The starting design was a 122-residue nanobody (VHH) set against a largely helical face of the ribonuclease VapC from Gammaproteobacteria. All structures and binding outcomes here were computed, and none was measured.

Target sequence: MKLFLDACAVIYLIESHQEQGRKTRVLVDDARKANAQLAVSRLSFLECRVLPLKTRNAELLDCYDRFFRLPGLEIVELDTTVIDIATELRANHAGTLRTPDAIQLACALLSGADQFLTGDKKLAAIQEIKVIVV

Starting nanobody: EVQLVESGGGLVQPGGSLRLSCAASGFTSSINFMAWYRQAPGKGRELVAGITSGGNIKYADSVKGRFTISRDNAKNTLYLQMNSLRPEDTAVYYCAALRFVRDSGGTIKFYWGQGTLVTVSS

The predicted pose of the binder on its target:
């Protein structure tokens, strides 16, 4: 089994001390205990680090660096195949699926993930992958 | 109706070659992305190679230079030529197809075959 996390799920996992962070950590912990693989996009590396860079939060940047170096974590790189799939997703969901979401879904589909973990309720309507909203 | 049927798996020695085939049937519209995935025991499914309708090709780093994906549109068949096989390539190989269904919601359908076993051992 493979669990894909979008950027907001990664942010919840690392930063949130509230209910969404607790739910995310439980889901990730349960997946790891079941020997599931975790996957993220390289786009999440960008999105997770924007605010920490803006605020010069070196400790938080180090936390993200360690997370993205976690042994066994799959990182889906943003190549032409990802962009082709994201473009088709975006074209068919114009006005309801924004570009970052299309890229995240394309990465999850390419990785062969079984589940897509997100904080965005709007993505729950996607049928090809099981979306878990935290 | 929609079916993806894999064939060509088997037992091979390290360094050997196999050619996998995936026959696609029941598709009434264009297929946006076709790919081979594999799953080793106790691991998650991983992309091996994929090809978009625009002809862009992607390989997993672990198979680059050894595997070649191709598609025959006339036969509606996806192929994976696997050369220089290693024990680490042992897995069930799945054919997959991403089809965009043009309806009011823009539904995306991801189809899986049943898989074909490839075993690489000396």
């Amino acid at each position: 089994m493979k669990l894909f996390l979008d950027a907001c799920a990664v942010i919840y996992l690392i930063e949130s001390h509230q209910e969404q962070g607790r739910k995310t950590r439980v889901l990730v912990d349960d997946a790891r205990k079941a020997n599931a693989q975790l996957a993220v996009s390289r786009l999440s590396f960008l999105e997770c680090r924007v605010l920490p860079l803006k605020t010069r939060n070196a400790e938080l940047l180090d936390c993200y660096d360690r997370f993205f170096r976690l042994p066994g974590l799959e990182i889906v790189e943003l190549d032409t195949t990802v962009i082709d799939i994201a473009t088709e997703l975006r074209a068919n969901h114009a006005g309801t699926l924004r570009t970052p979401d299309a890229i995240q879904l394309a990465c999850a589909l390419l990785s062969g993930a079984d589940q897509f973990l997100t904080g965005d309720k709007k993505l729950a309507a996607i049928q090809e992958i099981k979306v878990i909203v935290v | 109706e929609v079916q993806l049927v894999e064939s060509g798996g088997g037992l091979v020695q390290p360094g050997g070659s196999l050619r996998l085939s995936c026959a696609a049937s029941g598709f009434t519209s264009s297929i946006n992305f076709m790919a081979w995935y594999r799953q080793a025991p106790g691991k998650g499914r991983e992309l091996v190679a994929g090809i978009t309708s625009g002809g862009n090709i992607k390989y997993a780093d672990s198979v680059k230079g050894r595997f070649t994906i191709s598609r025959d549109n006339a036969k509606n068949t996806l192929y994976l030529q696997m050369n220089s096989l290693r024990p680490e390539d042992t897995a069930v190989y799945y054919c997959a197809a991403l089809r965009f269904v043009r309806d009011s919601g823009g539904t995306i359908k991801f189809y899986w075959g049943q898989g074909t076993l490839v075993t690489v051992s000396s």

Residues are numbered sequentially along each chain, not by an antibody scheme. In CDR1, binder N32 hydrogen-bonded to target E88, and binder F33 lay against target T81, I85 and L110. In CDR2, binder T52 and N56 hydrogen-bonded to target D84, while binder K58 formed a salt bridge with target D79. CDR3 covered target I85, L89, N92 and E128, and the binder's framework residues Y37 and L47 met target L110.

K58F+G106S likely made a far poorer binder than the start, which served as the first incumbent. Besides its salt bridge, binder K58 had rested against target T81 and L110, whereas binder G106 had only grazed target N92. The design could not be placed reliably. The lost charge pair was a plausible cause, though the two changes were not separated.

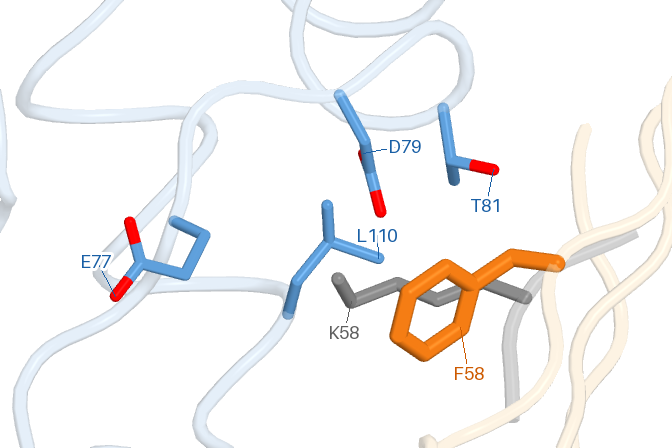
K58F, with the old side chain in gray, the new one in orange, and target E77, D79, T81 and L110 in blue. Each close-up shows one of several predicted models, with close polar atoms joined by dashes; some don't hold up in repeat predictions, and the text doesn't count them.

In the K58Y design, predicted recognition of the target was poorer than in the incumbent. No dependable binding geometry emerged. Tyrosine offers a broad ring and a hydroxyl, but presumably neither could replace the positive charge beside target D79.

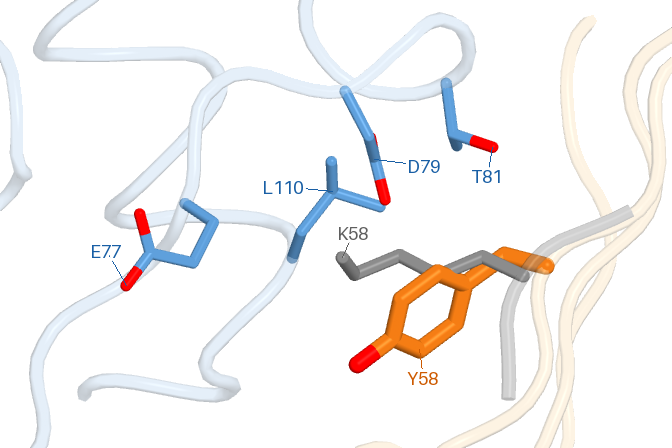
K58Y beside target E77, D79, T81 and L110.

The N32H+F100Y design was predicted to bind about as well as the incumbent. Binder H32 kept the hydrogen bond to target E88 and added packing there, while binder Y100 lay on target N92 as phenylalanine had. The new side chains largely repeated the old roles, and neither was kept.

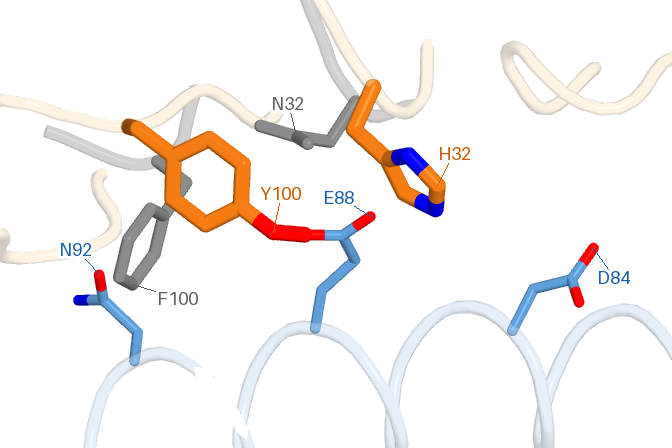
N32H+F100Y with target D84, E88 and N92.

K58N+G105Q likely gave a poorer binder than the incumbent. Its placement was uncertain. Binder G105 had only brushed target N92, so suspicion again fell on binder position 58, where a short, neutral asparagine could not form a salt bridge.

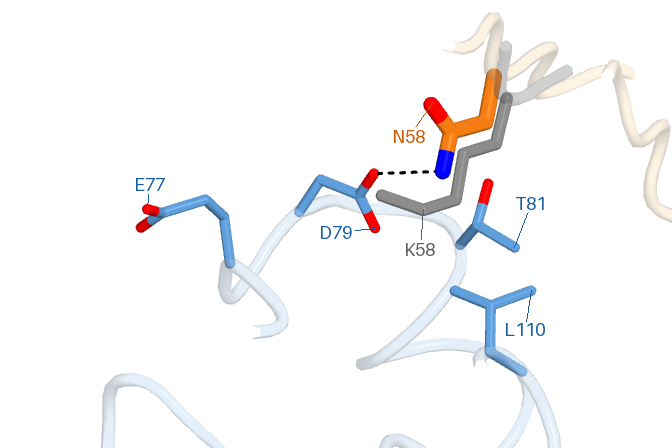
K58N near target E77, D79, T81 and L110.

With K58H, modelled recognition fell below the incumbent's. This design also lacked a trustworthy pose. Histidine is mostly uncharged at neutral pH, so all these replacements fitted the inference that target D79 favored a positive partner.

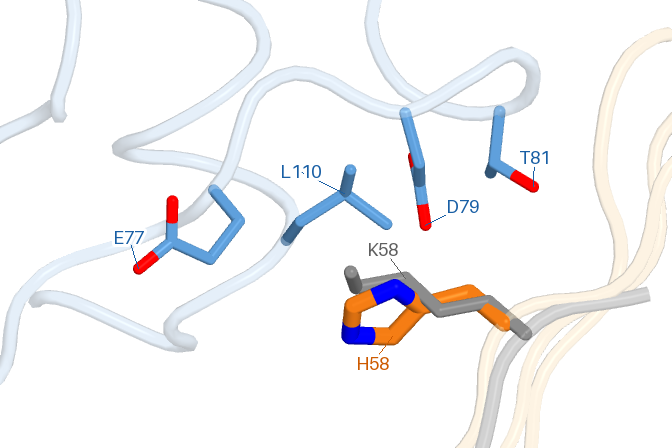
K58H with target E77, D79, T81 and L110.

The N56S design was expected to bind about as well as the incumbent. Serine preserved the hydrogen bond to target D84 and also leaned on target T80. A small hydroxyl apparently could stand in for the amide, but the change was not adopted.

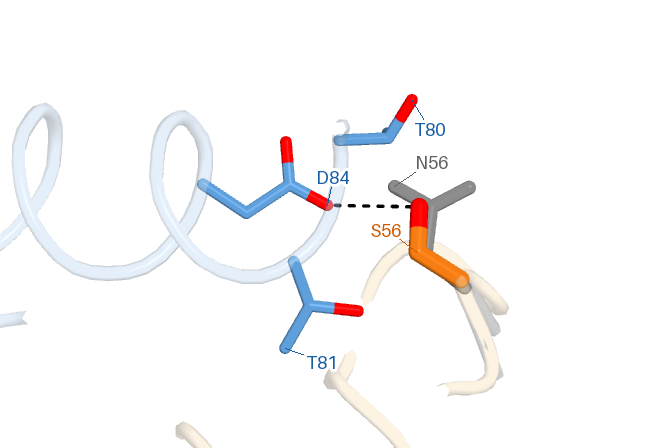
N56S beside target T80, T81 and D84.

N56L left the binder likely on par with the incumbent. Leucine only skimmed target T80, and binder positions 52 and 56 both lost their hydrogen bonds to target D84. New CDR3 contacts with target E128 and L109 may have compensated. Asparagine stayed.

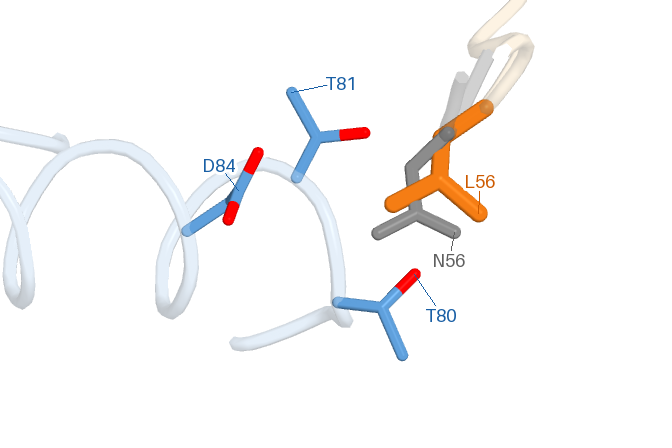
N56L beside target T80, T81 and D84.

In the G106T design, computed recognition roughly equalled the incumbent's. Threonine settled against target N92, which glycine had scarcely reached. That extra contact brought no evident benefit and was not carried forward.

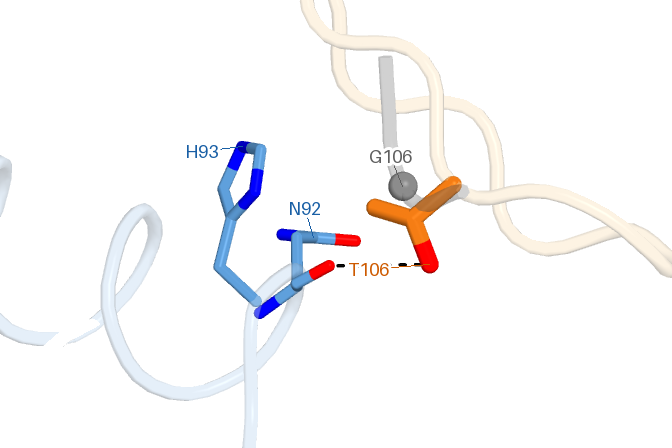
G106T near target N92 and H93.

The T52L design was predicted to bind better and became the incumbent. Leucine gave up the hydrogen bond to target D84 but still lay against target T81 and D84. Elsewhere, binder I108 gained contact with target N92, and binder F110 with target L109. A larger nonpolar side chain and these CDR3 contacts may have outweighed the lost bond.

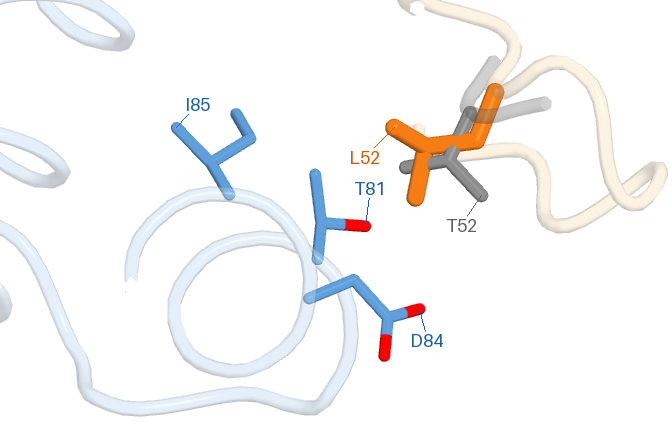
T52L against target T81, D84 and I85.

F33W+F110R likely made a better binder than the incumbent, and both changes were kept. Binder F33 had by then touched only target L110, whereas the larger tryptophan also reached target T81. Binder R110 retained the packing against target L109 and added a hydrogen bond to the backbone of target A113, a dual role suited to arginine's long stem and polar tip. Either change could have supplied the gain.

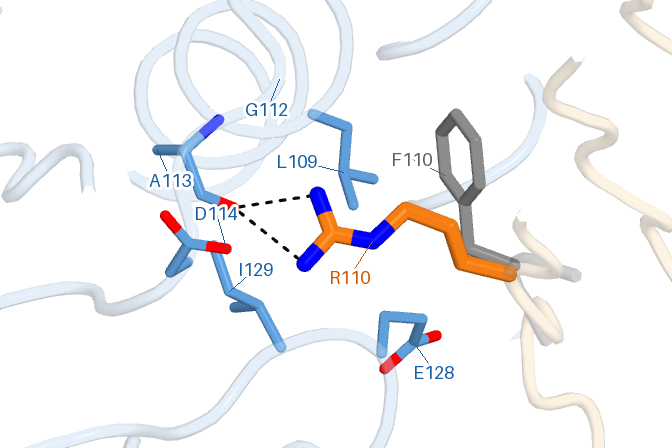
F110R among target L109, G112, A113, D114, E128 and I129.

With G106A+I108W, predicted recognition was poorer than the incumbent's. Binder A106, like the glycine, hardly met the target. Binder W108 still contacted target L89 and E128, but the backbone hydrogen bond from this position to target E128 disappeared. The bulky ring may have displaced the loop, or alanine may have restricted its shape.

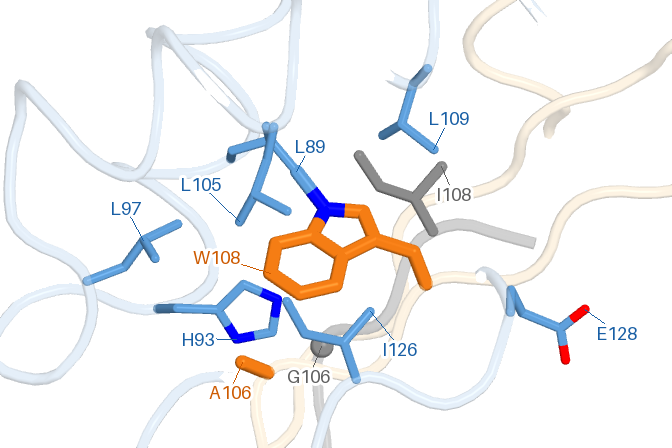
G106A+I108W with target residues including L89, H93, L109 and E128.

The R110Q design was computed to bind worse than the incumbent. Glutamine lost the bond to the target A113 backbone and made only glancing contact with target L109 and E128. This single change suggested that arginine's reach, and perhaps its charge, mattered.

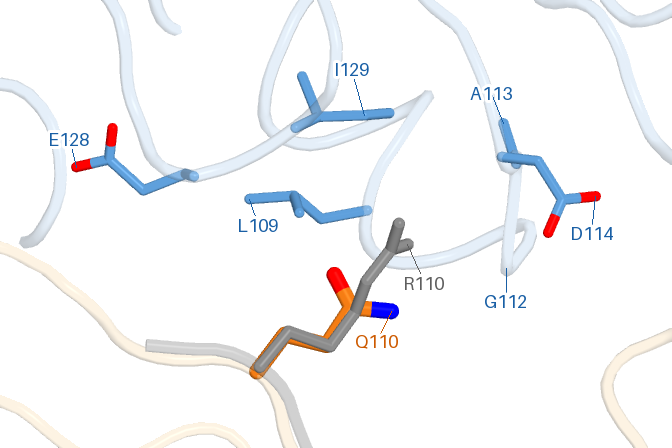
R110Q near target L109, A113, D114 and E128.

N32V likely improved on the incumbent as a binder and was carried forward. Binder N32 no longer had a steady partner in this background, whereas valine rested against target E88. Binder L98 also gained target L109, binder I108 gained target E88, and binder F100 moved from target E88 to N92. Replacing an idle amide with a compact nonpolar group may have helped the neighboring loop settle.

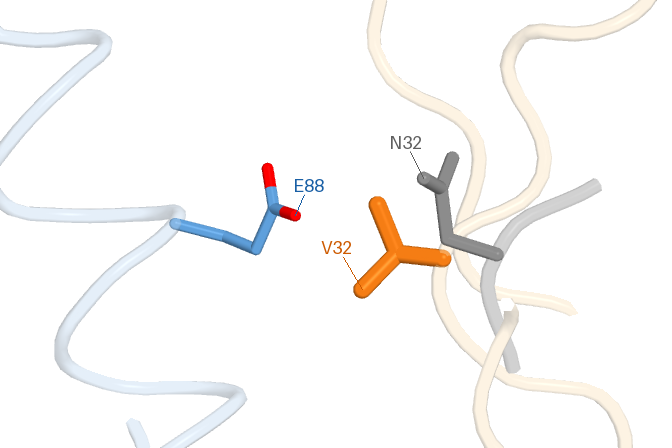
N32V beside target E88.

In the L98M design, modelled recognition improved, making it the incumbent. Leucine had contacted target L109, and methionine spanned target L109 and L110. Its longer, flexible chain plausibly fitted this hydrophobic patch better, although binder V32 and L47 lost packing contacts and binder Y37 lost its bond to the target L109 backbone.

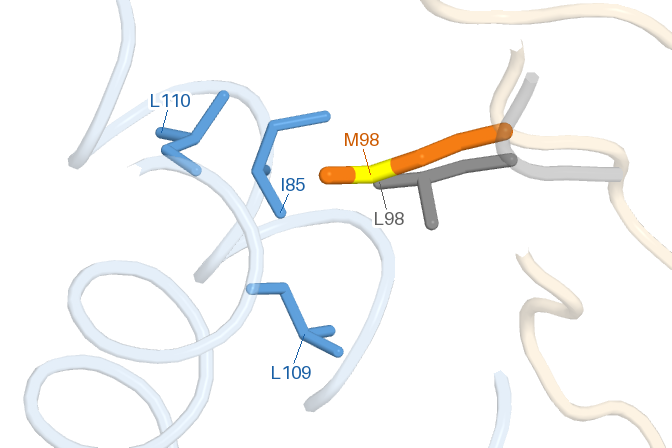
L98M with target I85, L109 and L110.

The R110N design was predicted to bind far worse than the incumbent. Asparagine hydrogen-bonded to the backbone of target E128 but abandoned target L109 and A113, and packing shifted elsewhere. As with glutamine, a shorter, neutral side chain seemed unable to do arginine's work.

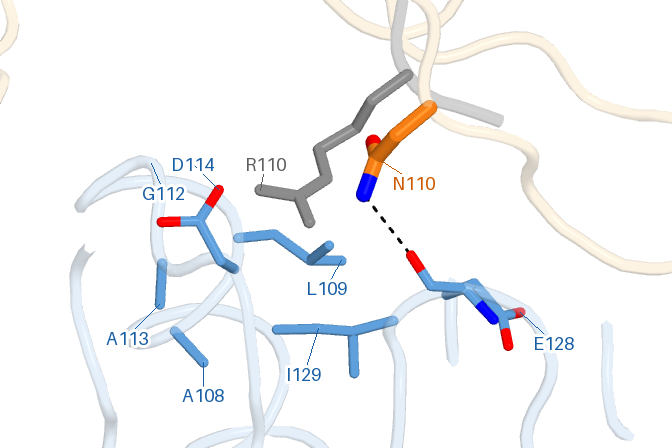
R110N near target L109, A113, D114 and E128.

L52T+T107Y likely gave a better binder than the incumbent, and both changes were retained. Restoring binder T52 recovered its hydrogen bond to target D84 at the cost of its contact with target I85. Binder Y107 gave up threonine's hydrogen bond to target E128 but spread across target Q127 and E128. Binder V32 also gained target I85 and E88, and binder N56 bonded to target T80. Since leucine had earlier outperformed threonine at binder position 52, the tyrosine was a tempting explanation, but no design isolated it.

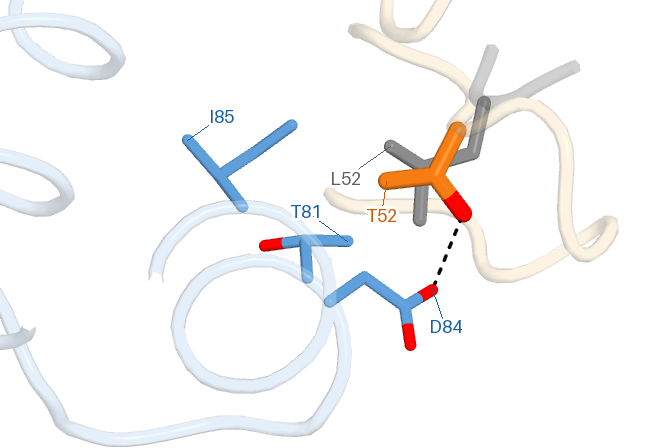
L52T against target T81, D84 and I85.

With F100N, predicted recognition was about equal to the incumbent's. Asparagine replaced aromatic packing against target N92 with hydrogen bonds to target E88 and N92. This polar patch apparently accepted either arrangement, and phenylalanine stayed.

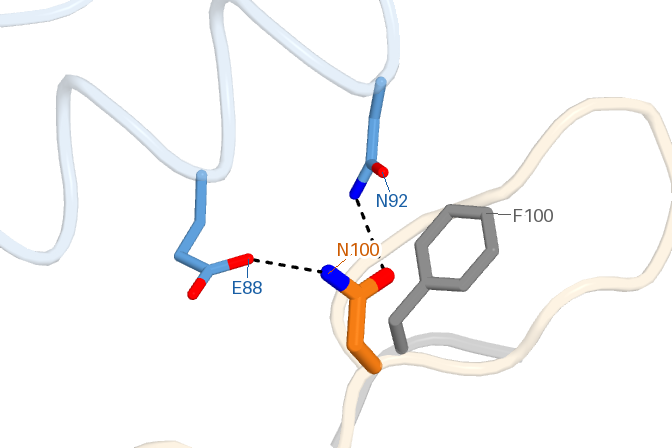
F100N beside target E88 and N92.

The best design overall carried N32V+F33W+L98M+T107Y+F110R. It was predicted to bind far better than the start, with a confidently modelled interface.

Final nanobody: EVQLVESGGGLVQPGGSLRLSCAASGFTSSIVWMAWYRQAPGKGRELVAGITSGGNIKYADSVKGRFTISRDNAKNTLYLQMNSLRPEDTAVYYCAAMRFVRDSGGYIKRYWGQGTLVTVSS

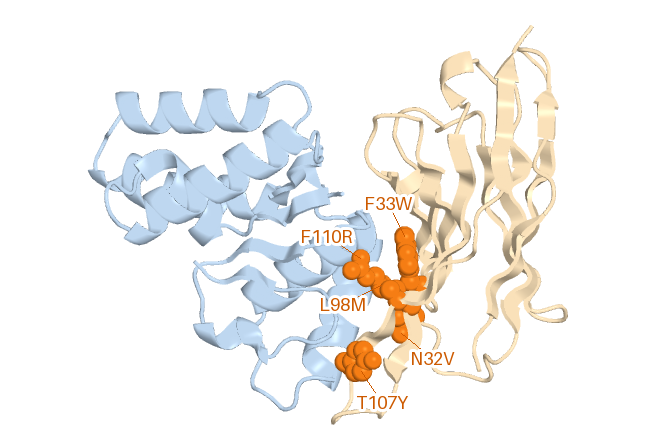
The final complex, with the target in pale blue, the binder in pale orange, and side chains that differ from the start as orange spheres.

The predictions most clearly favored two long, positive binder side chains: K58, paired with target D79, and R110, lying along target L109 to reach the A113 backbone. Between them, they favored nonpolar coverage of the target's helices, with binder V32 on target I85 and E88 and binder M98 on target I85 and L109, alongside the unchanged framework Y37 on target L110. Binder W33 over target T81 and L110, and binder Y107 over target Q127 and E128, were supported only as parts of paired changes.

Binder positions 56 and 100 tolerated polar or nonpolar side chains, and both threonine and leucine at binder position 52 appeared in improved designs. The predictions argued against neutral replacements for binder K58, shorter amides in place of binder R110, and the combined added bulk of G106A+I108W in CDR3.